Designing a nanobody against an Actinomycetes carrier domain-containing protein

The target is a carrier domain-containing protein from Actinomycetes.

Target sequence: MTSTQSTHSEVFTVVREVVSDILPEVTDIPGHKHLKDLGADSVDRVEIILALMDHFGVQAPMSDFSAVPDVDRLVAFLAERSTR

Starting nanobody: QVQLQESGGGLVQAGGSLRLSCAASGTDIRLGIAGWYRQAPGKEREFVATILTGGTLYYADSVKGRFTISRDNAKNTVYLQMNSLKPEDTAVYYCAVFPALPASRPGLQRYWGQGTQVTVSS

Predicted complex (target, then binder):
Amino acid sequence: MTSTQSTHSEVFTVVREVVSDILPEVTDIPGHKHLKDLGADSVDRVEIILALMDHFGVQAPMSDFSAVPDVDRLVAFLAERSTR
Amino acid sequence: QVQLQESGGGLVQAGGSLRLSCAASGTDIRLGIAGWYRQAPGKEREFVATILTGGTLYYADSVKGRFTISRDNAKNTVYLQMNSLKPEDTAVYYCAVFPALPASRPGLQRYWGQGTQVTVSS
């Protein structure tokens, strides 16, 4: 158990940075949209998820992310499991 | 200058094994998220396996139990051991390194190798 966990706001900021790094044409990341709706192909989505898990110290099966319907739920998923 | 050089591909019979290597220069692979991807003719590139900076491993469902990713930090090299190969594993295999977020730099942080062909015959 860590002494500090990231808030939803902090997680969303990191999600925005990772998405912008991998999909540089995306300038607006609405929370209600799935990453595929922002133009992320399957490799892009894996890269985004891996970078976020690595950053937040999240250890979850990749299959857990397949049911996440949008960016808001991705942020919540990470915030709940973050060890940083 | 980051460079990734894959080797170890070739032609192999179904049920056989191959070991792919990805030698990195210009970056320390421990600082990034290293992985393997593949692209069959006429298909999109797909995820195969990755190793996170902390050592956690992830695999595509289609290769679990048959493929093993590893790294040798002293040699700055990532490996993919491929066992029980099937004709559907035929593809060009690419090594990739993505930056970990503490070292992230927008727009520049994805590095790919040139690819190595793996052909599995029946």
């Amino acid at each position: 158990m860590t002494s500090t966990q990231s808030t939803h706001s902090e997680v969303f900021t990191v999600v925005r940075e990772v998405v912008s790094d991998i999909l540089p044409e995306v300038t607006d990341i609405p929370g209600h949209k799935h990453l595929k709706d922002l133009g992320a192909d399957s490799v892009d989505r894996v890269e985004i998820i891996l970078a976020l898990m690595d950053h937040f110290g999240v250890q979850a099966p990749m299959s857990d992310f397949s049911a996440v319907p949008d960016v808001d739920r991705l942020v919540a998923f990470l915030a709940e499991r973050s060890t940083r | 200058q980051v460079q990734l050089q894959e080797s170890g591909g070739g032609l192999v019979q179904a049920g056989g094994s191959l070991r792919l290597s990805c030698a990195a220069s210009g970056t320390d692979i421990r600082l990034g998220i290293a992985g393997w991807y593949r692209q069959a003719p006429g298909k999109e590139r797909e995820f195969v396996a990755t190793i996170l900076t902390g050592g956690t491993l992830y695999y595509a469902d289609s290769v679990k139990g048959r493929f093993t990713i590893s790294r040798d930090n002293a040699k700055n090299t990532v490996y993919l051991q491929m066992n029980s190969l099937k004709p559907e594993d035929t593809a060009v295999y690419y090594c990739a390194v993505f930056p970990a977020l503490p070292a992230s730099r927008p727009g520049l942080q994805r590095y790919w190798g040139q690819g190595t062909q793996v052909t599995v015959s029946s």

Nothing here is measured in a lab: every structure is computed, and every outcome is a prediction model's judgment of the interface.

1. What do L52I and L101P do to binding? They are predicted to weaken it. The binder's Leu52, in CDR2, rests against target Leu50 and Asp54, whereas isoleucine only grazes Leu50. In CDR3, proline gives up Leu101's contacts with target Val18 and His55. Hydrogen bonds from the binder's Thr53 backbone and Tyr58 also disappear, and either mutation could be responsible.

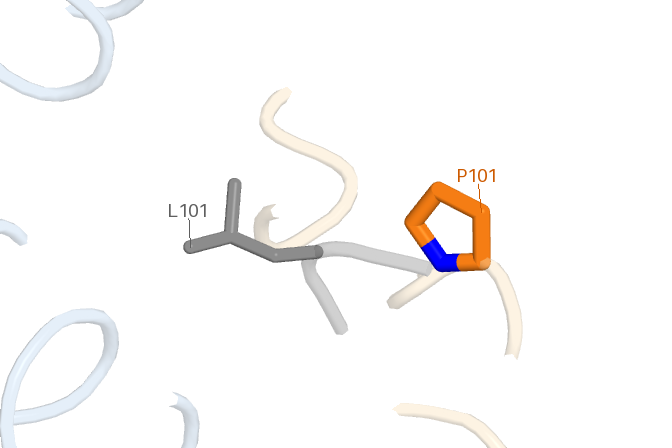
L101P, with the old side chain in gray and the new in orange, and the old binder laid onto the new pose; target residues, blue elsewhere, are too distant to appear. Only one of the repeated predictions is pictured each time, with dashes for its possible hydrogen bonds; the text goes by what most predictions agree on, which may be fewer bonds.

2. Is the effect of T53H and R105K on affinity positive, negative or null? Negative, the model predicts. The binder's Thr53 hydrogen-bonds to target Asp54 through both backbone and side chain, and histidine keeps only the backbone bond. CDR3 position 105 makes no lasting contact either way, so the missing hydroxyl is the likelier cause.

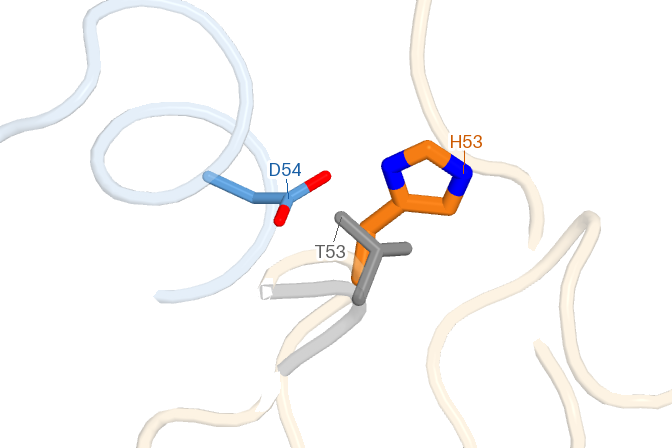
T53H beside target Asp54.

3. Is the variant with L52S and F98Y better, worse or tied? Far worse in predicted binding. Serine shortens the side chain that meets target Leu50 and Asp54, while tyrosine adds a hydroxyl to the CDR3 ring lying against target Glu47. The model cannot place this nanobody reliably, so its contacts offer no explanation.

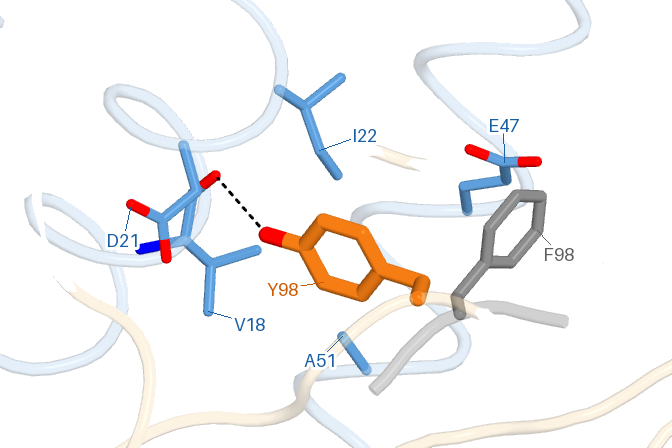
F98Y with target Val18, Asp21, Ile22, Glu47 and Ala51.

4. Does the variant with F98L and L108I outperform the template? Yes, it is predicted to bind better, and it becomes the new template. In CDR3, Leu108 only brushes target Asp21, but Ile108 settles against target Val18 and Asp21 and makes a backbone hydrogen bond to the latter. Leu98 touches target Glu47 more lightly than phenylalanine does. The loop may simply seat better, though neither mutation is tested alone.

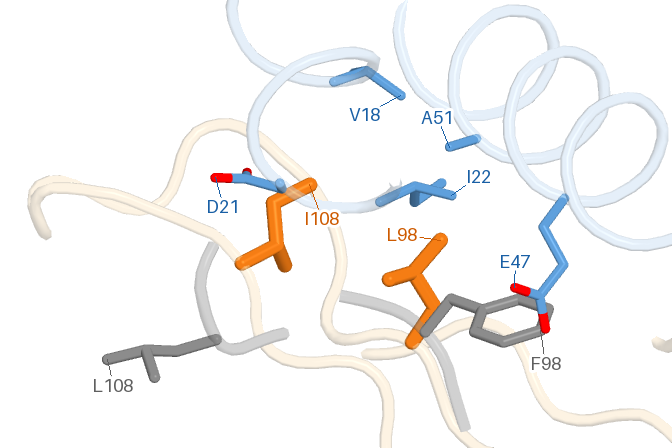
L108I and F98L near target Val18, Asp21 and Glu47, with the old binder laid onto the new pose.

5. What happens to binding with L98T and R110E? It is predicted to weaken greatly, and no reliable pose emerges. The template's Arg110, in CDR3, forms salt bridges with target Asp44 and Glu47, so a glutamate there would probably be repelled. Threonine also replaces a leucine that skims target Glu47 and Ala51, which may add to the cost.

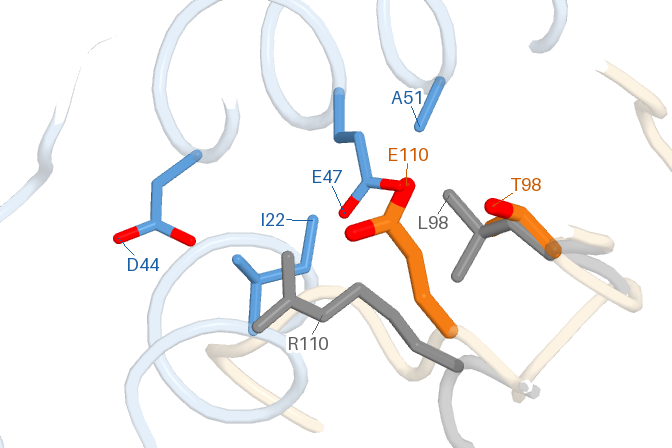
R110E and L98T near target Ile22, Asp44, Glu47 and Ala51, with the variant laid onto the template's pose.

6. Do G54F and G107A move affinity up, down or neither? Neither, by prediction, so the template stays. The binder's Gly54, in CDR2, hardly reaches target Asp54, and phenylalanine instead meets Arg84, the target's last residue. Contact with a potentially mobile chain end may be worth little. Ala107, like the glycine before it, only grazes target Asp21.

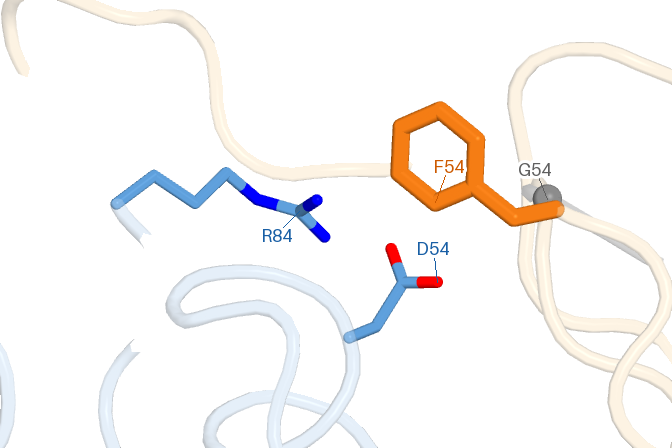
G54F with target Asp54 and Arg84.

7. Better, worse or a tie for L52M, G54N and G107K? Better in predicted binding, and all three join the template. Flexible Met52 keeps leucine's contacts with target Leu50 and Asp54 and also reaches target Met53. Lys107 lies against target Asp21, bringing a positive charge to an acid that glycine scarcely touches. The binder's Asn54 merely brushes target Gln59, but its neighbor Thr56 gains a hydrogen bond there. Any of the three could contribute.

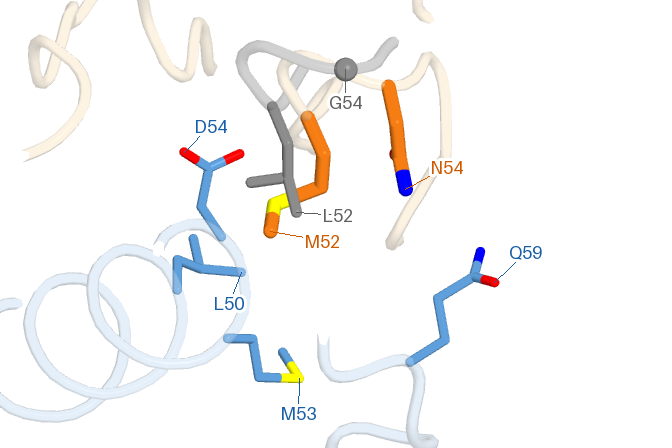
L52M and G54N with target Leu50, Met53, Asp54 and Gln59.

8. Does the variant with T53N, K107F and I108P beat the template? No, it is expected to bind less well. Phe107 loses lysine's contact with target Asp21. Pro108 still touches that aspartate but, lacking a backbone NH, cannot donate a hydrogen bond to it, and it leaves target Val18 as well. Asn53 keeps a hydrogen bond to target Asp54 without threonine's close packing.

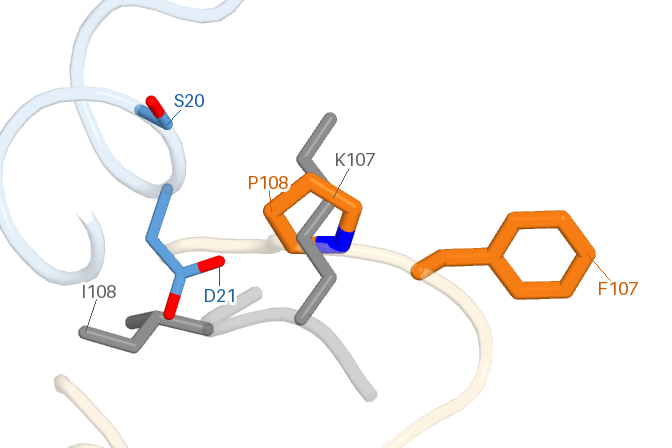
I108P and K107F near target Ser20 and Asp21, with the old binder laid onto the new pose.

9. What do T53N, P102I and K107R do to binding? They weaken it in the model. Arg107 preserves the contact with target Asp21, and Ile102 is as marginal to target His55 as proline is. The visible difference is again that Asn53 bonds to target Asp54 without nestling against it, which hints that threonine fits better.

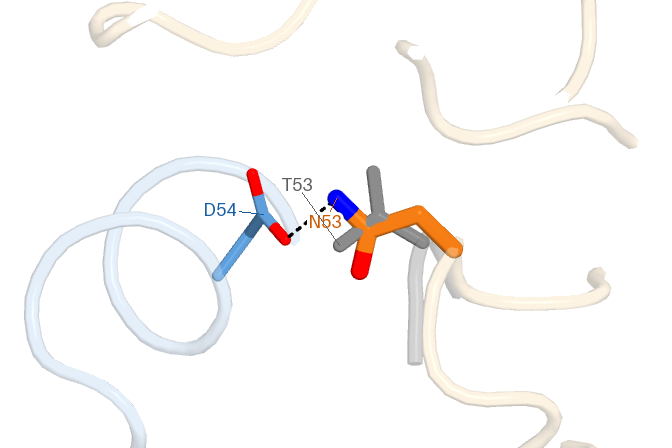
T53N beside target Asp54.

10. Is the effect of I33R, T56H and R110H positive, negative or null? Strongly negative for predicted affinity. Arg33, in CDR1, gains a salt bridge to target Glu47, and His56 retains the hydrogen bond to target Gln59. His110, however, loses everything arginine provides: salt bridges to target Asp44 and Glu47 and a hydrogen bond to the backbone of target Ile22. A new bridge elsewhere apparently cannot replace that network.

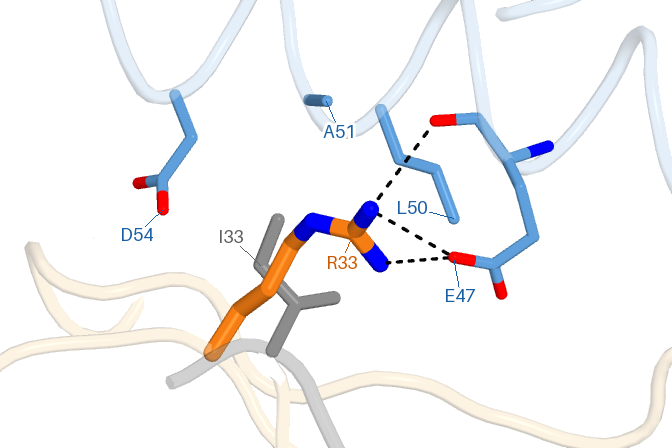
I33R with target Glu47, Leu50, Ala51 and Asp54.

11. Does the variant with T50K and T53S come out better, worse or tied? Far worse in predicted binding. Lys50, in CDR2, stays against target Leu50 and adds a salt bridge to target Glu47, while Ser53 bonds to target Asp54 but loses threonine's packing. The binder's Leu98 and Ile108 also slip off target Glu47 and Val18, respectively. Burying a long, charged side chain may cost more than its bridge returns.

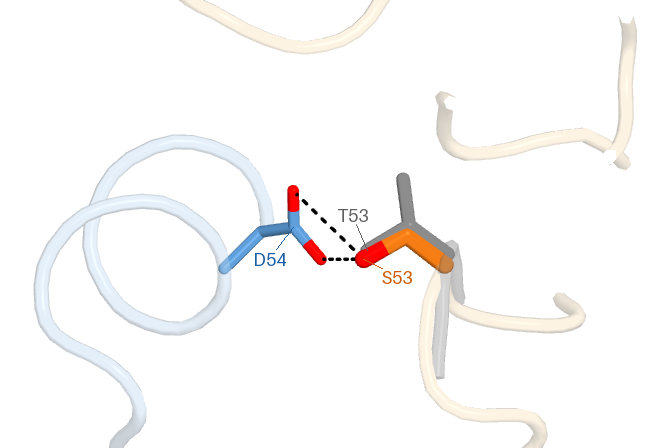
T53S beside target Asp54.

12. Does the P102S variant outperform the template? No, their predicted binding is alike, and proline stays. Pro102 only skims target His55, and serine makes no lasting contact, so this CDR3 position seems peripheral. Small gains and losses elsewhere may cancel out.

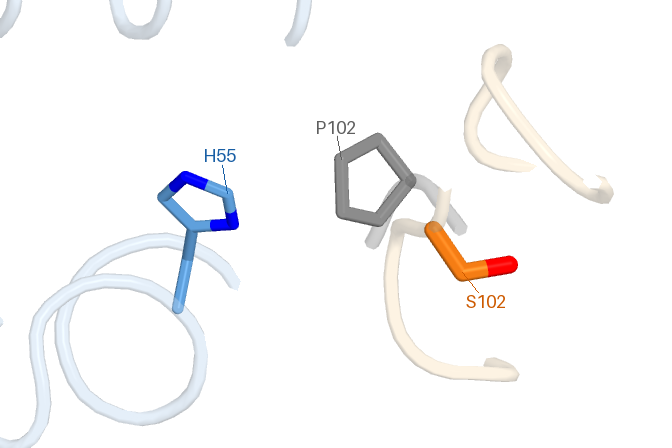
P102S with target His55.

13. How do T56Y and L98M affect binding? It is predicted to hold steady, and neither is kept. Tyr56 trades threonine's hydrogen bond to target Gln59 for packing against the same residue. Met98 maintains leucine's contact with target Glu47, though not with Ala51. Both look like tolerable exchanges, at least together.

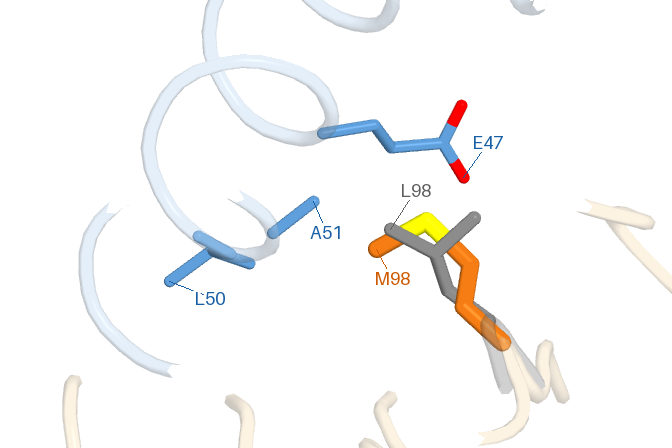
L98M with target Glu47, Leu50 and Ala51.

14. Do I33W, I108H and R110L raise affinity, lower it or leave it alone? They lower predicted affinity sharply, and the nanobody shifts on the target. Trp33 and His108 both find contacts, including target Glu47, but Leu110 can only lean on that glutamate, with arginine's salt bridges gone. The binder's Thr53 also loses its hydrogen bond to target Asp54. Removing Arg110 is again a plausible cause, although the bulky new rings may share the blame.

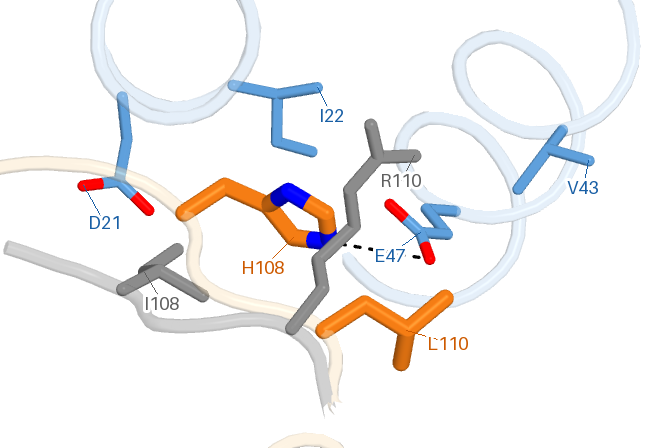
I108H and R110L near target Asp21, Ile22, Val43 and Glu47, with the old binder laid onto the new pose.

15. Is the T50Y variant better, worse or a tie? Better in predicted binding, and it becomes the template. The binder's Thr50 touches only target Leu50. Tyrosine keeps that contact and extends to target Glu47, lying against it and forming a hydrogen bond. Framework Arg45 also gains a backbone hydrogen bond to target Ser42 and a salt bridge to target Asp44. Here one mutation earns the credit, probably because an uncharged ring with a polar tip suits a leucine next to an acid.

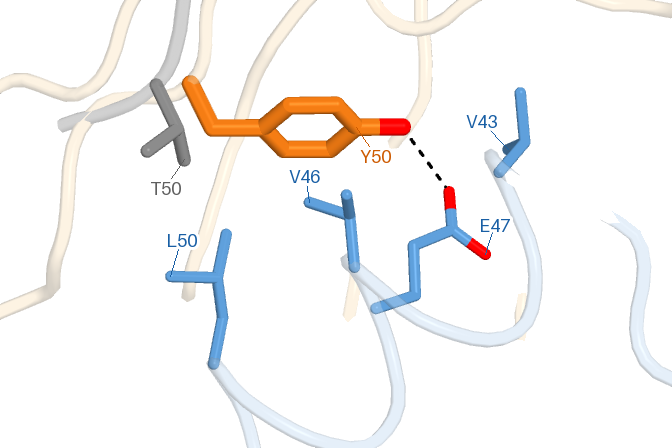
T50Y with target Val43, Val46, Glu47 and Leu50.

16. Does the variant with Y50D and L98F improve on the template? No, it is predicted to bind far worse. Asp50 still touches target Leu50, but it loses the hydrogen bond to target Glu47 and likely repels that acid. Phe98 adds contact with target Ala51, while the binder's Arg45 loses a salt bridge to target Asp41 and Arg110 its hydrogen bond to target Ile22.

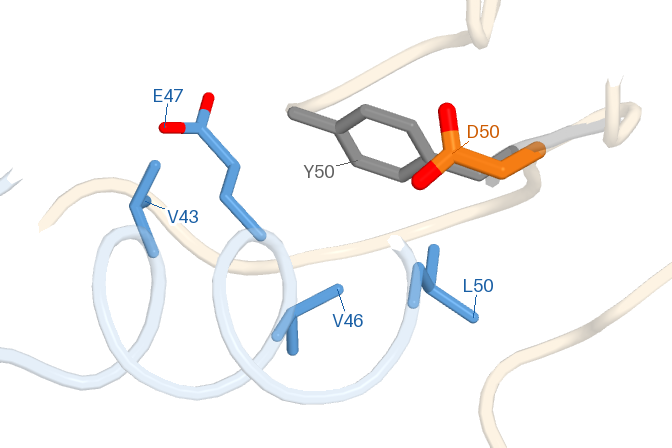
Y50D with target Val43, Val46, Glu47 and Leu50.

The best design is variant 15, which carries T50Y, L52M, G54N, F98L, G107K and L108I. Its interface is modelled with confidence, and it is predicted to bind far better than the starting nanobody.

Final sequence: QVQLQESGGGLVQAGGSLRLSCAASGTDIRLGIAGWYRQAPGKEREFVAYIMTNGTLYYADSVKGRFTISRDNAKNTVYLQMNSLKPEDTAVYYCAVLPALPASRPKIQRYWGQGTQVTVSS

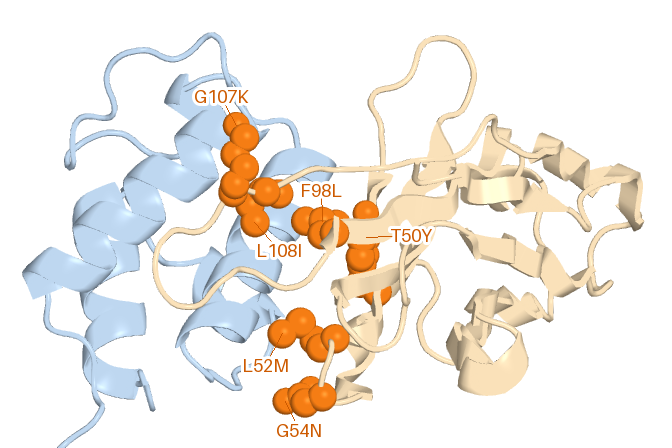
The final complex, with the target in pale blue, the binder in pale orange and the side chains that differ from the start as orange spheres.

The predictions favor a binder that meets this target's acids with well-placed positive charges and hydrogen bonds. In CDR3, that means Arg110 bridging target Asp44 and Glu47, Lys107 pairing with target Asp21, and a hydrophobic Ile108 covering target Val18 and Ile22 with its backbone free to bond. Every variant lacking Arg110 fares far worse, though each carries other mutations too.

In CDR2, they favor Tyr50 spanning target Glu47 and Leu50, Met52 across target Leu50 and Met53, and a compact Thr53 bonding to target Asp54. The binder's Tyr58 covers more of the same hydrophobic patch, and framework Tyr37, Arg45 and Phe47 surround target Val43 and Val46, although no variant tests these four.

Binder positions 54, 56 and 102 appear more forgiving. The predictions argue against acids at binder positions 50 and 110, and against proline at 101 or 108. They also caution against adding positive charge indiscriminately: the variants with Arg33 or Lys50 each gain a salt bridge to target Glu47, yet lose established contacts and are expected to bind far worse.